The target was a CYTH domain-containing protein from Vittaforma corneae, possibly a single domain of it. Its site combined strands, loops and a helical stretch rich in positive charge.

Target sequence: MKQRFTLLDLRATVNELNERLTNTFIQNFYSTQQRFIYIKFSNKDTLLVEPGFRFHLTQNADSEISHFCKKLREKCRHARVHRIYQFGFDRIAIIDLQRVRIVIEFFSAGNMLVLDENDQILELLRPVEELGIIRHSKYVFNSVDIDLSFNTFKECNNLSSILPFEKEYIEAIKERIQK

Starting binder, a 94-residue minibinder: SKAERKEVYRIADRLEDVMTDAVALARSEEAADRLEALNDAIDDMLLSDLTPAEKREELRKVKEKLRRVIETYAEELGLSEELKREIEEVFGEI

Co-folded model of the target and the binder:
């Protein structure tokens, strides 16, 4: 059974990757017949991405290419890594390449997207038409507005009714409020 | 064969590596665009239904096109001696 990142795992991993990969550039992308995506960086590090589950540096990469890899190469190859960070309290990592951003979702079935400067979806691994997650649509970060809802949040005991995220994310939000 | 396919993908990866490094050095957008066009051609070839032997032949065509780009855009590319050496090593494998 695959082990999915917690929010704390994601934060720790993102901080490590940011320190190690900032100011490198994207060398290439690879994928096998599975849903694993490998990103090679100019410093020779390789990042394995398993959307929905985890990512980490690895020594185990192949030279295989998929059609999605081709699309990623077209938008991101040679781009310089500006920063790597977690978006708010979501299980979402962002690789900021300045002109475009790679967005990786670590919840549900997972996803990997390329956004332009206006959050328009240029490419994505998994279209979800019923949610409007398709090319040329604006990607909406479904974060809760923590600043606007702190008082309402403290008065509401059922966070699941206002946060459509997984249990682990909800628990992380509760811990932050209590601190 | 599986060995032939694996070798084609390995060589293609090395060729793309050196071209991507050259894009980082390029002094003009036109020179960089020529190199990216070759990278795109390699990607399209890898995704095609060609046999490994046919893909190897496509790599030889890319090698000759890259040689001409390097000759035509020598000043705009600004290749280091190390990168020139790496390119020749890859060419020898094709």
């Amino acid at each position: 059974m695959k082990q999915r990142f917690t929010l704390l795992d994601l934060r720790a991993t993102v901080n490590e990757l940011n320190e190690r990969l900032t100011n490198t550039f994207i060398q290439n992308f690879y994928s096998t017949q599975q849903r694993f995506i490998y990103i090679k960086f100019s410093n020779k590090d390789t990042l394995l991405v398993e959307p929905g589950f985890r990512f980490h540096l690895t020594q185990n990469a192949d030279s295989e290419i998929s059609h999605f890899c081709k699309k990623l190469r077209e938008k991101c190859r040679h781009a310089r890594v500006h920063r790597i960070y977690q978006f708010g309290f979501d299980r979402i990592a962002i690789i900021d390449l300045q002109r475009v951003r790679i967005v990786i979702e670590f919840f549900s079935a997972g996803n990997m997207l390329v956004l332009d400067e206006n959050d328009q979806i240029l490419e994505l691994l998994r279209p979800v038409e019923e949610l409007g997650i398709i090319r040329h649509s604006k990607y909406v970060f479904n974060s809760v507005d923590i600043d606007l809802s702190f008082n309402t949040f403290k008065e509401c005991n059922n966070l699941s009714s206002i946060l459509p995220f997984e249990k682990e994310y909800i628990e992380a939000i509760k811990e932050r409020i209590q601190k | 064969s599986k060995a032939e396919r694996k070798e084609v993908y390995r060589i293609a990866d090395r060729l793309e590596d050196v071209m991507t490094d050259a894009v980082a050095l390029a002094r003009s957008e036109e020179a960089a665009d020529r190199l990216e066009a070759l990278n795109d051609a390699i990607d399209d070839m890898l995704l095609s239904d060609l046999t490994p032997a046919e893909k190897r032949e496509e790599l030889r065509k890319v090698k000759e096109k890259l040689r001409r780009v390097i000759e035509t855009y020598a000043e705009e590319l600004g290749l280091s001696e190390e990168l020139k050496r790496e390119i020749e090593e890859v060419f020898g494998e094709i």

The binder's first helix lay across target residues Gln27, Asn28, Tyr30, Lys40 and His78 and reached the Ser63–Ile65 loop. Its second helix met Ile65, Lys70, Arg73 and Arg77. Every structure and outcome here was computed, and none was measured.

## Variant 1: positions 17, 20 and 47

With serine in place of Asp17, isoleucine in place of Thr20 and lysine in place of Leu47, the predicted association seemed to deteriorate sharply. No reliable pose emerged. Asp17 had paired with target Lys40, Thr20 had rested on Gln27 and His78, and Leu47 on Ile65, Ser66, His67 and Lys70. No single replacement could be blamed.

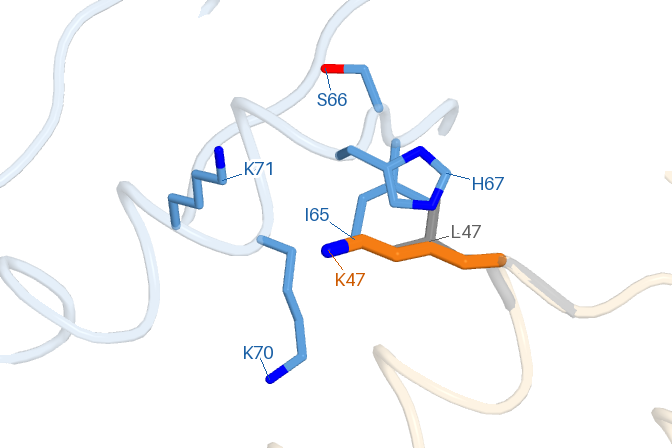
Lysine (orange) in place of Leu47 (gray), overlaid on the earlier pose, near target Ile65, Ser66, His67 and Lys70 (blue). The close-ups each come from a single predicted structure, whose polar contacts are dashed; a bond that most other predictions lack is treated as absent in the text.

## Variant 2: position 9

The variant with lysine in place of Tyr9 was a far weaker predicted binder than the running best, and could not be placed confidently. Tyr9 had lain against target Ser63 and Ile65, and a flexible, charged chain was probably a poor substitute for its broad ring.

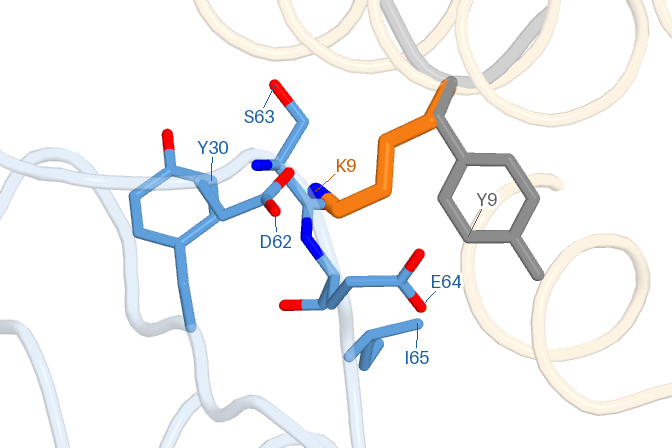
Lysine in place of Tyr9, overlaid on the earlier pose, near target Ser63, Glu64 and Ile65.

## Variant 3: position 24

The mutant with tyrosine in place of Ala24 was expected to bind more avidly than the running best. In the first helix, alanine had only grazed target Phe25 and His78. Tyrosine reached far enough to pack against Phe25, probably burying more nonpolar surface, while binder Thr20 gained contact with Phe25 and Asp17 with Gln27. Tyr24 was kept.

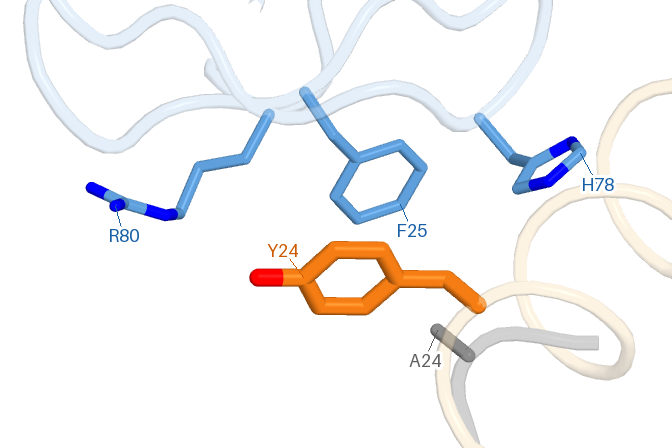
Tyrosine in place of Ala24, beside target Phe25 and His78.

## Variant 4: positions 5, 10 and 46

In this model, serine in place of Arg5, histidine in place of Arg10 and phenylalanine in place of Leu46 left the binder much worse at binding, without a dependable pose. Arg10 had hardly met the target, so losing Arg5's salt bridge to target Glu64 or crowding Leu46's spot on Ile65 seemed likelier causes.

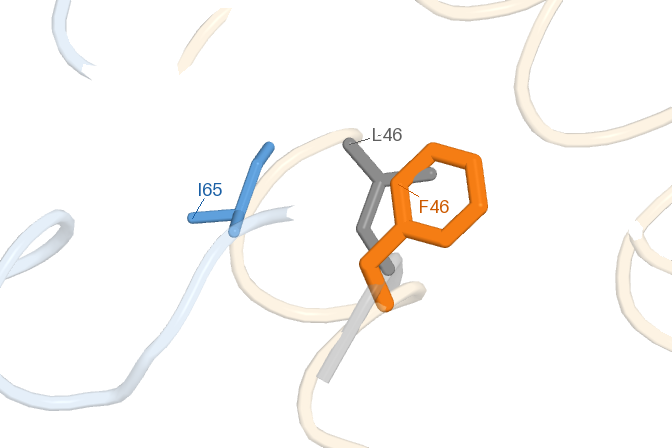
Phenylalanine in place of Leu46, beside target Ile65.

## Variant 5: position 47

Between the running best and the variant with tyrosine in place of Leu47, the better predicted binder was the running best, by far. The variant's placement was uncertain. Leucine had nestled among target Ile65, Ser66, His67 and Lys70, a space that may not have accommodated a long, rigid ring.

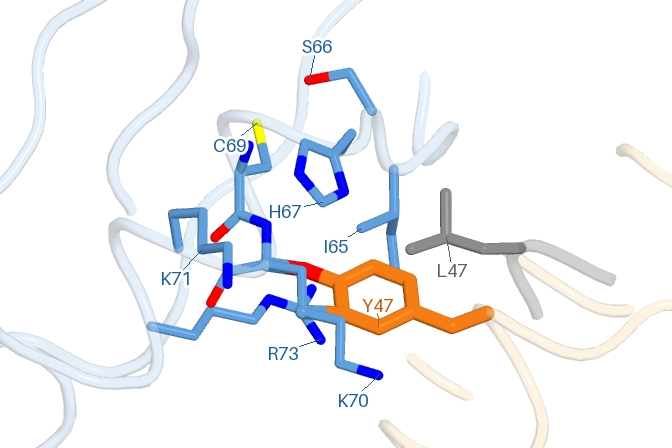
Tyrosine in place of Leu47, overlaid on the earlier pose, near target Ile65, Ser66, His67 and Lys70.

## Variant 6: position 20

With aspartate in place of Thr20, the modelled association seemed to deteriorate greatly. Threonine had fitted against target Phe25, Gln27, Arg77 and His78. Aspartate formed a salt bridge with Arg77, but in a different pose, suggesting that the original niche tolerated a negative charge poorly.

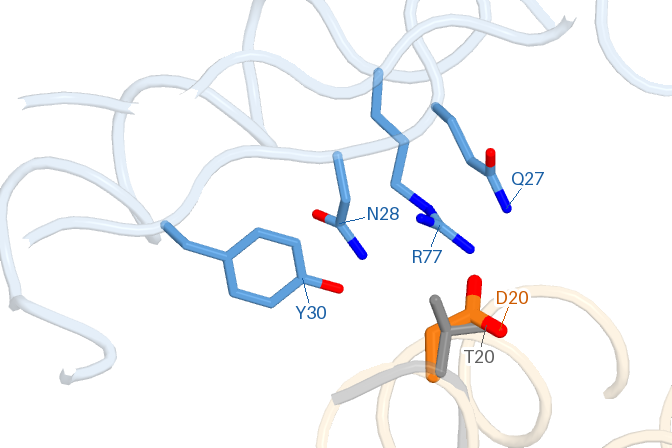
Aspartate in place of Thr20, with the old binder overlaid on the new pose, near target Gln27, Asn28 and Arg77.

## Variant 7: position 24

The variant with phenylalanine in place of Tyr24 was a weaker predicted binder than the running best. The ring still met target Phe25, and binder Thr20 gained a hydrogen bond to His78, but the Thr20 and Asp17 packing that had arrived with tyrosine disappeared. The hydroxyl may have helped seat the helix.

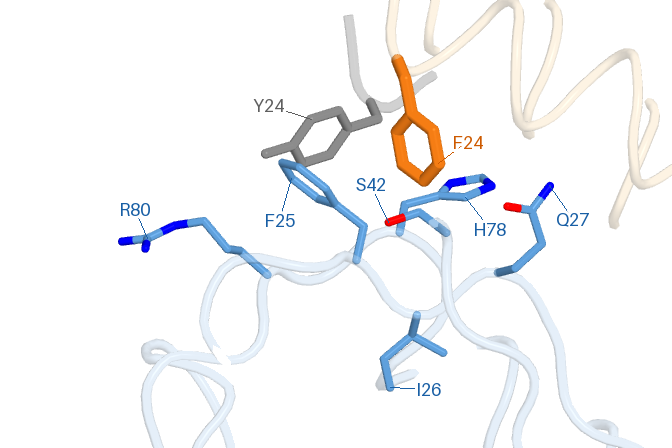
Phenylalanine in place of Tyr24, near target Phe25, Gln27 and His78.

## Variant 8: position 16

The mutant with glutamine in place of Glu16 was predicted to bind more avidly than the running best. Glutamate had made a hydrogen bond to target Asn28 and salt bridges to Arg73 and Arg77; glutamine hydrogen-bonded to Asn28 and Arg73. Binder Asp43 already engaged both arginines, so a neutral amide, cheaper to strip of water, perhaps sufficed. Gln16 was carried forward.

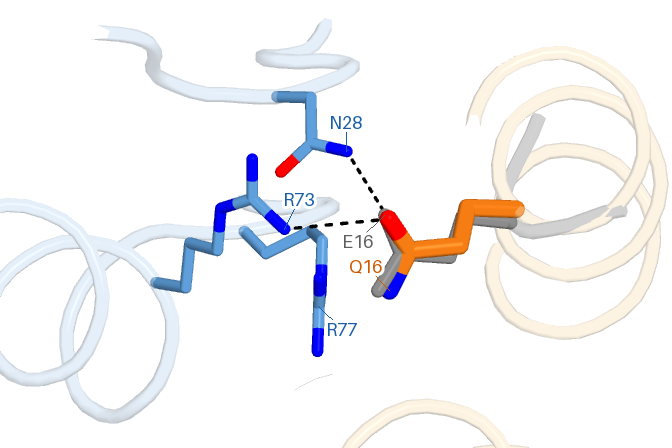
Glutamine in place of Glu16, near target Asn28, Arg73 and Arg77.

## Variant 9: positions 10, 21 and 36

In this model, glutamate in place of Arg10, glutamate in place of Asp21 and arginine in place of Glu36 left binding about the same. Position 10 lost a marginal contact, and position 21 traded a hydrogen bond to target Gln27 for packing on Phe25. Position 36 kept touching His78 but lost its salt bridge to Arg77. These contacts were either dispensable or offset, and the replacements were not kept.

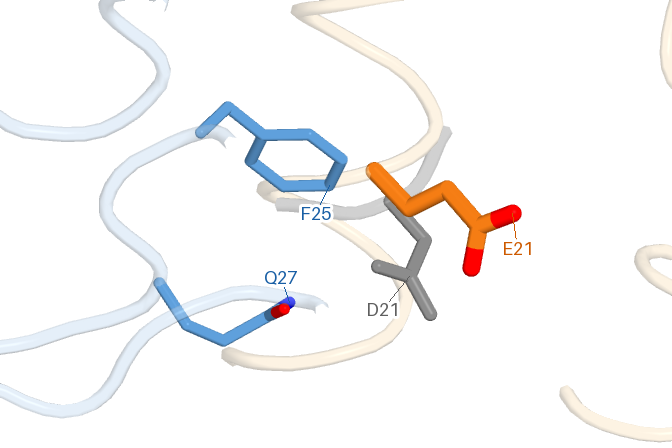
Glutamate in place of Asp21, near target Phe25 and Gln27.

## Variant 10: positions 24, 36 and 46

Between the running best and the variant with phenylalanine in place of Tyr24, tyrosine in place of Glu36 and glutamate in place of Leu46, predictions strongly favored the running best. No convincing pose remained. Phe24 alone had done less harm, so setting a charge against nonpolar target Ile65, or disturbing Glu36's contacts with Arg77 and His78, probably contributed.

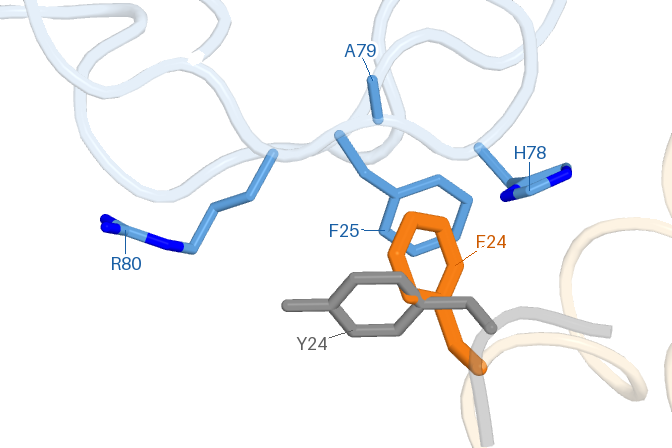
Phenylalanine in place of Tyr24, overlaid on the earlier pose, near target Phe25 and His78.

## Variant 11: position 39

With glutamine in place of Asn39, the predicted association seemed to deteriorate markedly. This second-helix residue still lay against target Arg77 and added a hydrogen bond to His78, and binder Thr20 bonded to the Gln27 backbone. However, binder Gln16 lost its bonds to Asn28 and Arg73, which may have outweighed those gains.

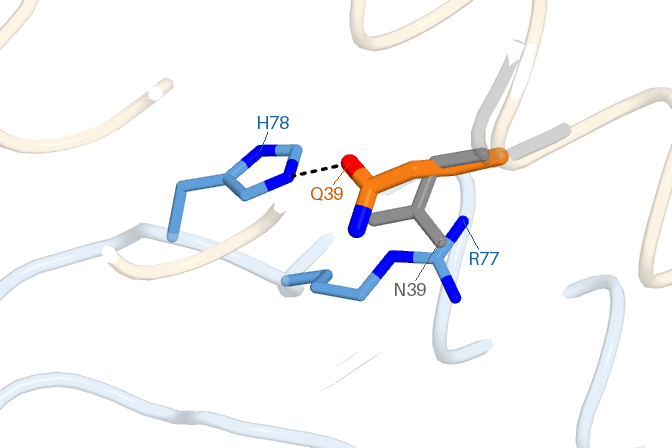
Glutamine in place of Asn39, beside target Arg77 and His78.

## Variant 12: positions 20, 32 and 40

The variant with serine in place of Thr20, arginine in place of Ala32 and serine in place of Asp40 was a stronger predicted binder than the running best. Ser20 packed less widely than threonine but hydrogen-bonded to target His78. Position 32 made no lasting contact, and Ser40 gave up salt bridges to Lys70 and Arg77.

Target Gln27 gained hydrogen bonds from binder Asp17 and Tyr24, while losing Asp21's and a backbone bond with Asp17. The first helix may have settled more favorably, though no replacement could be credited alone. All three were kept.

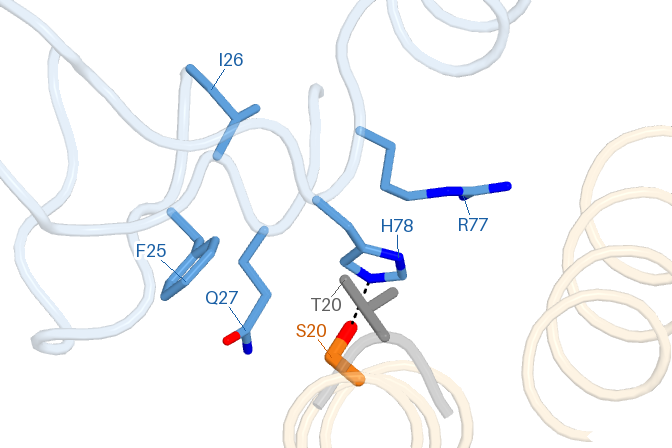
Serine in place of Thr20, near target Phe25, Gln27 and His78.

## Variant 13: position 43

The mutant with glutamate in place of Asp43 was expected to bind less avidly than the running best. It retained salt bridges to target Arg73 and Arg77 and packing on Ile65 and Lys70. Other second-helix contacts formed, but binder Tyr24 lost its hydrogen bond to Gln27, so the extra length may have shifted the binder.

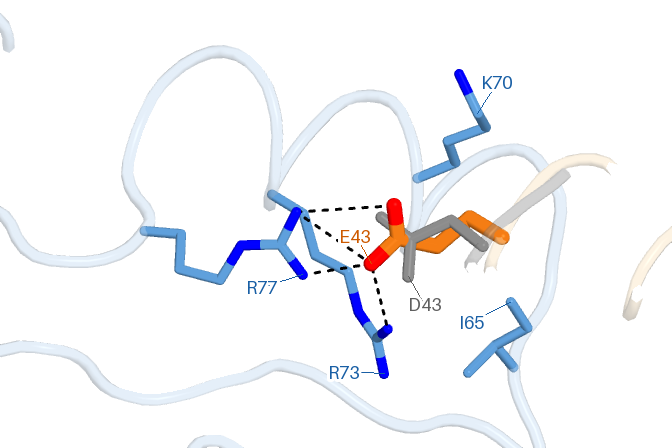
Glutamate in place of Asp43, among target Ile65, Lys70, Arg73 and Arg77.

## Variant 14: positions 16, 31 and 45

In this model, leucine in place of each of Gln16, Ala31 and Met45 left the binder worse at binding. Leu16 could not hydrogen-bond to target Asn28 and Arg73 and only brushed them, and binder Arg5 lost its salt bridge to Glu64. Positions 31 and 45 lay outside the interface, making position 16 the likeliest, though unproven, cause.

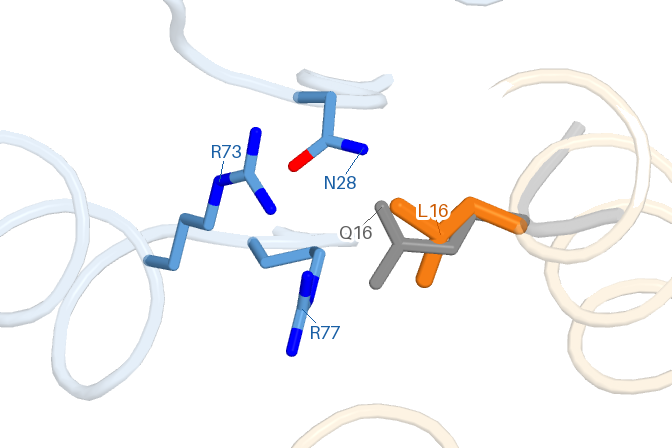
Leucine in place of Gln16, near target Asn28, Arg73 and Arg77.

## Variant 15: position 39

Between the running best and the variant with tryptophan in place of Asn39, the better predicted binder was the running best. Tryptophan spread beyond target Arg77 to Asn28, Arg73 and His78. Arg77 gained bonds to binder Glu36 and Ser40 but lost its salt bridge to Asp43. Like glutamine, this larger residue apparently disrupted a neighbor's polar contacts.

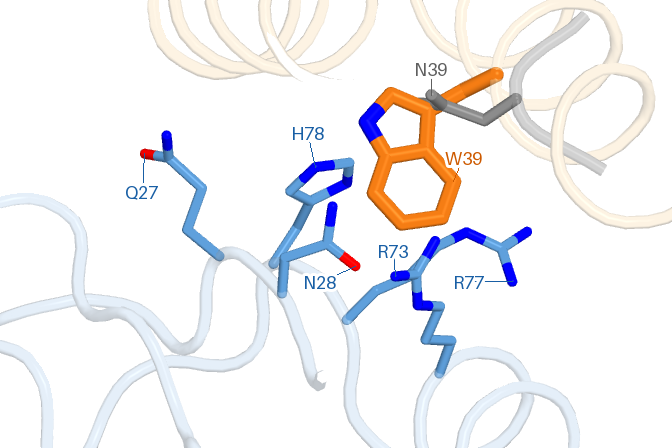
Tryptophan in place of Asn39, near target Asn28, Arg73, Arg77 and His78.

## Variant 16: position 44

With valine in place of Asp44, the computed association seemed to deteriorate severely, leaving no trustworthy pose. Aspartate had formed a salt bridge with target Lys70. Valine could not, and with Asp40 already gone, that lysine was probably left without an acidic partner.

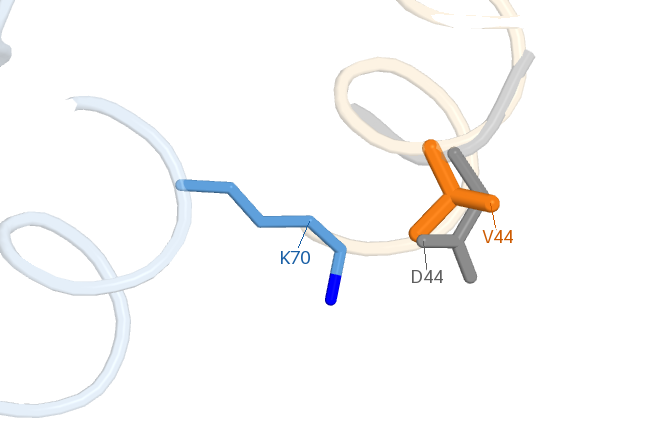
Valine in place of Asp44, overlaid on the earlier pose, beside target Lys70.

## What the predictions favored

The best design overall was variant 12, carrying Gln16, Ser20, Tyr24, Arg32 and Ser40. It had a confidently modelled interface and was predicted to bind far better than the starting binder.

Final sequence: SKAERKEVYRIADRLQDVMSDAVYLARSEEARDRLEALNSAIDDMLLSDLTPAEKREELRKVKEKLRRVIETYAEELGLSEELKREIEEVFGEI

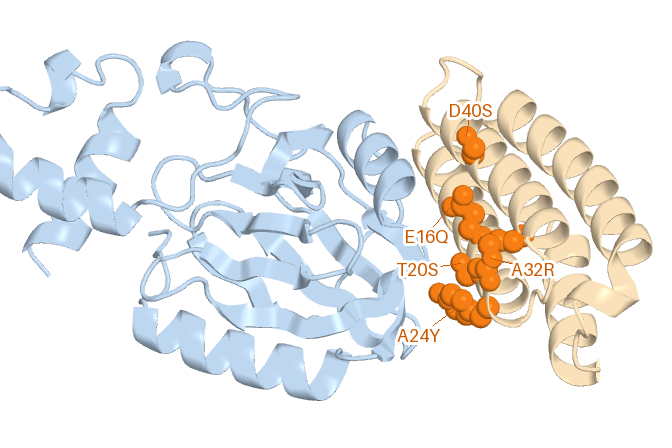
The final complex, with the target pale blue, the binder pale orange and side chains that differ from the start as orange spheres.

On the binder's first helix, the predictions favored tyrosine at 9 against the target's Ser63 loop and at 24 against Phe25 and Gln27. They preferred a neutral amide at 16 for Asn28 and Arg73, and a small hydroxyl-bearing residue at 20 beside His78. Asp13 and Asp17 paired with target Lys40, and Arg5 with Glu64, though none was tested alone.

On the second helix, they favored aspartate at 43 for target Arg73 and Arg77, aspartate at 44 for Lys70, and compact asparagine at 39. Leucine suited 47 and, on less direct evidence, 46, both against Ile65. The changes to avoid were lysine at 9, negative charge at 20, added bulk at 39, 43 or 47, and loss of the acid at 44. Extra contacts often brought no predicted benefit when established hydrogen bonds or salt bridges were lost in exchange.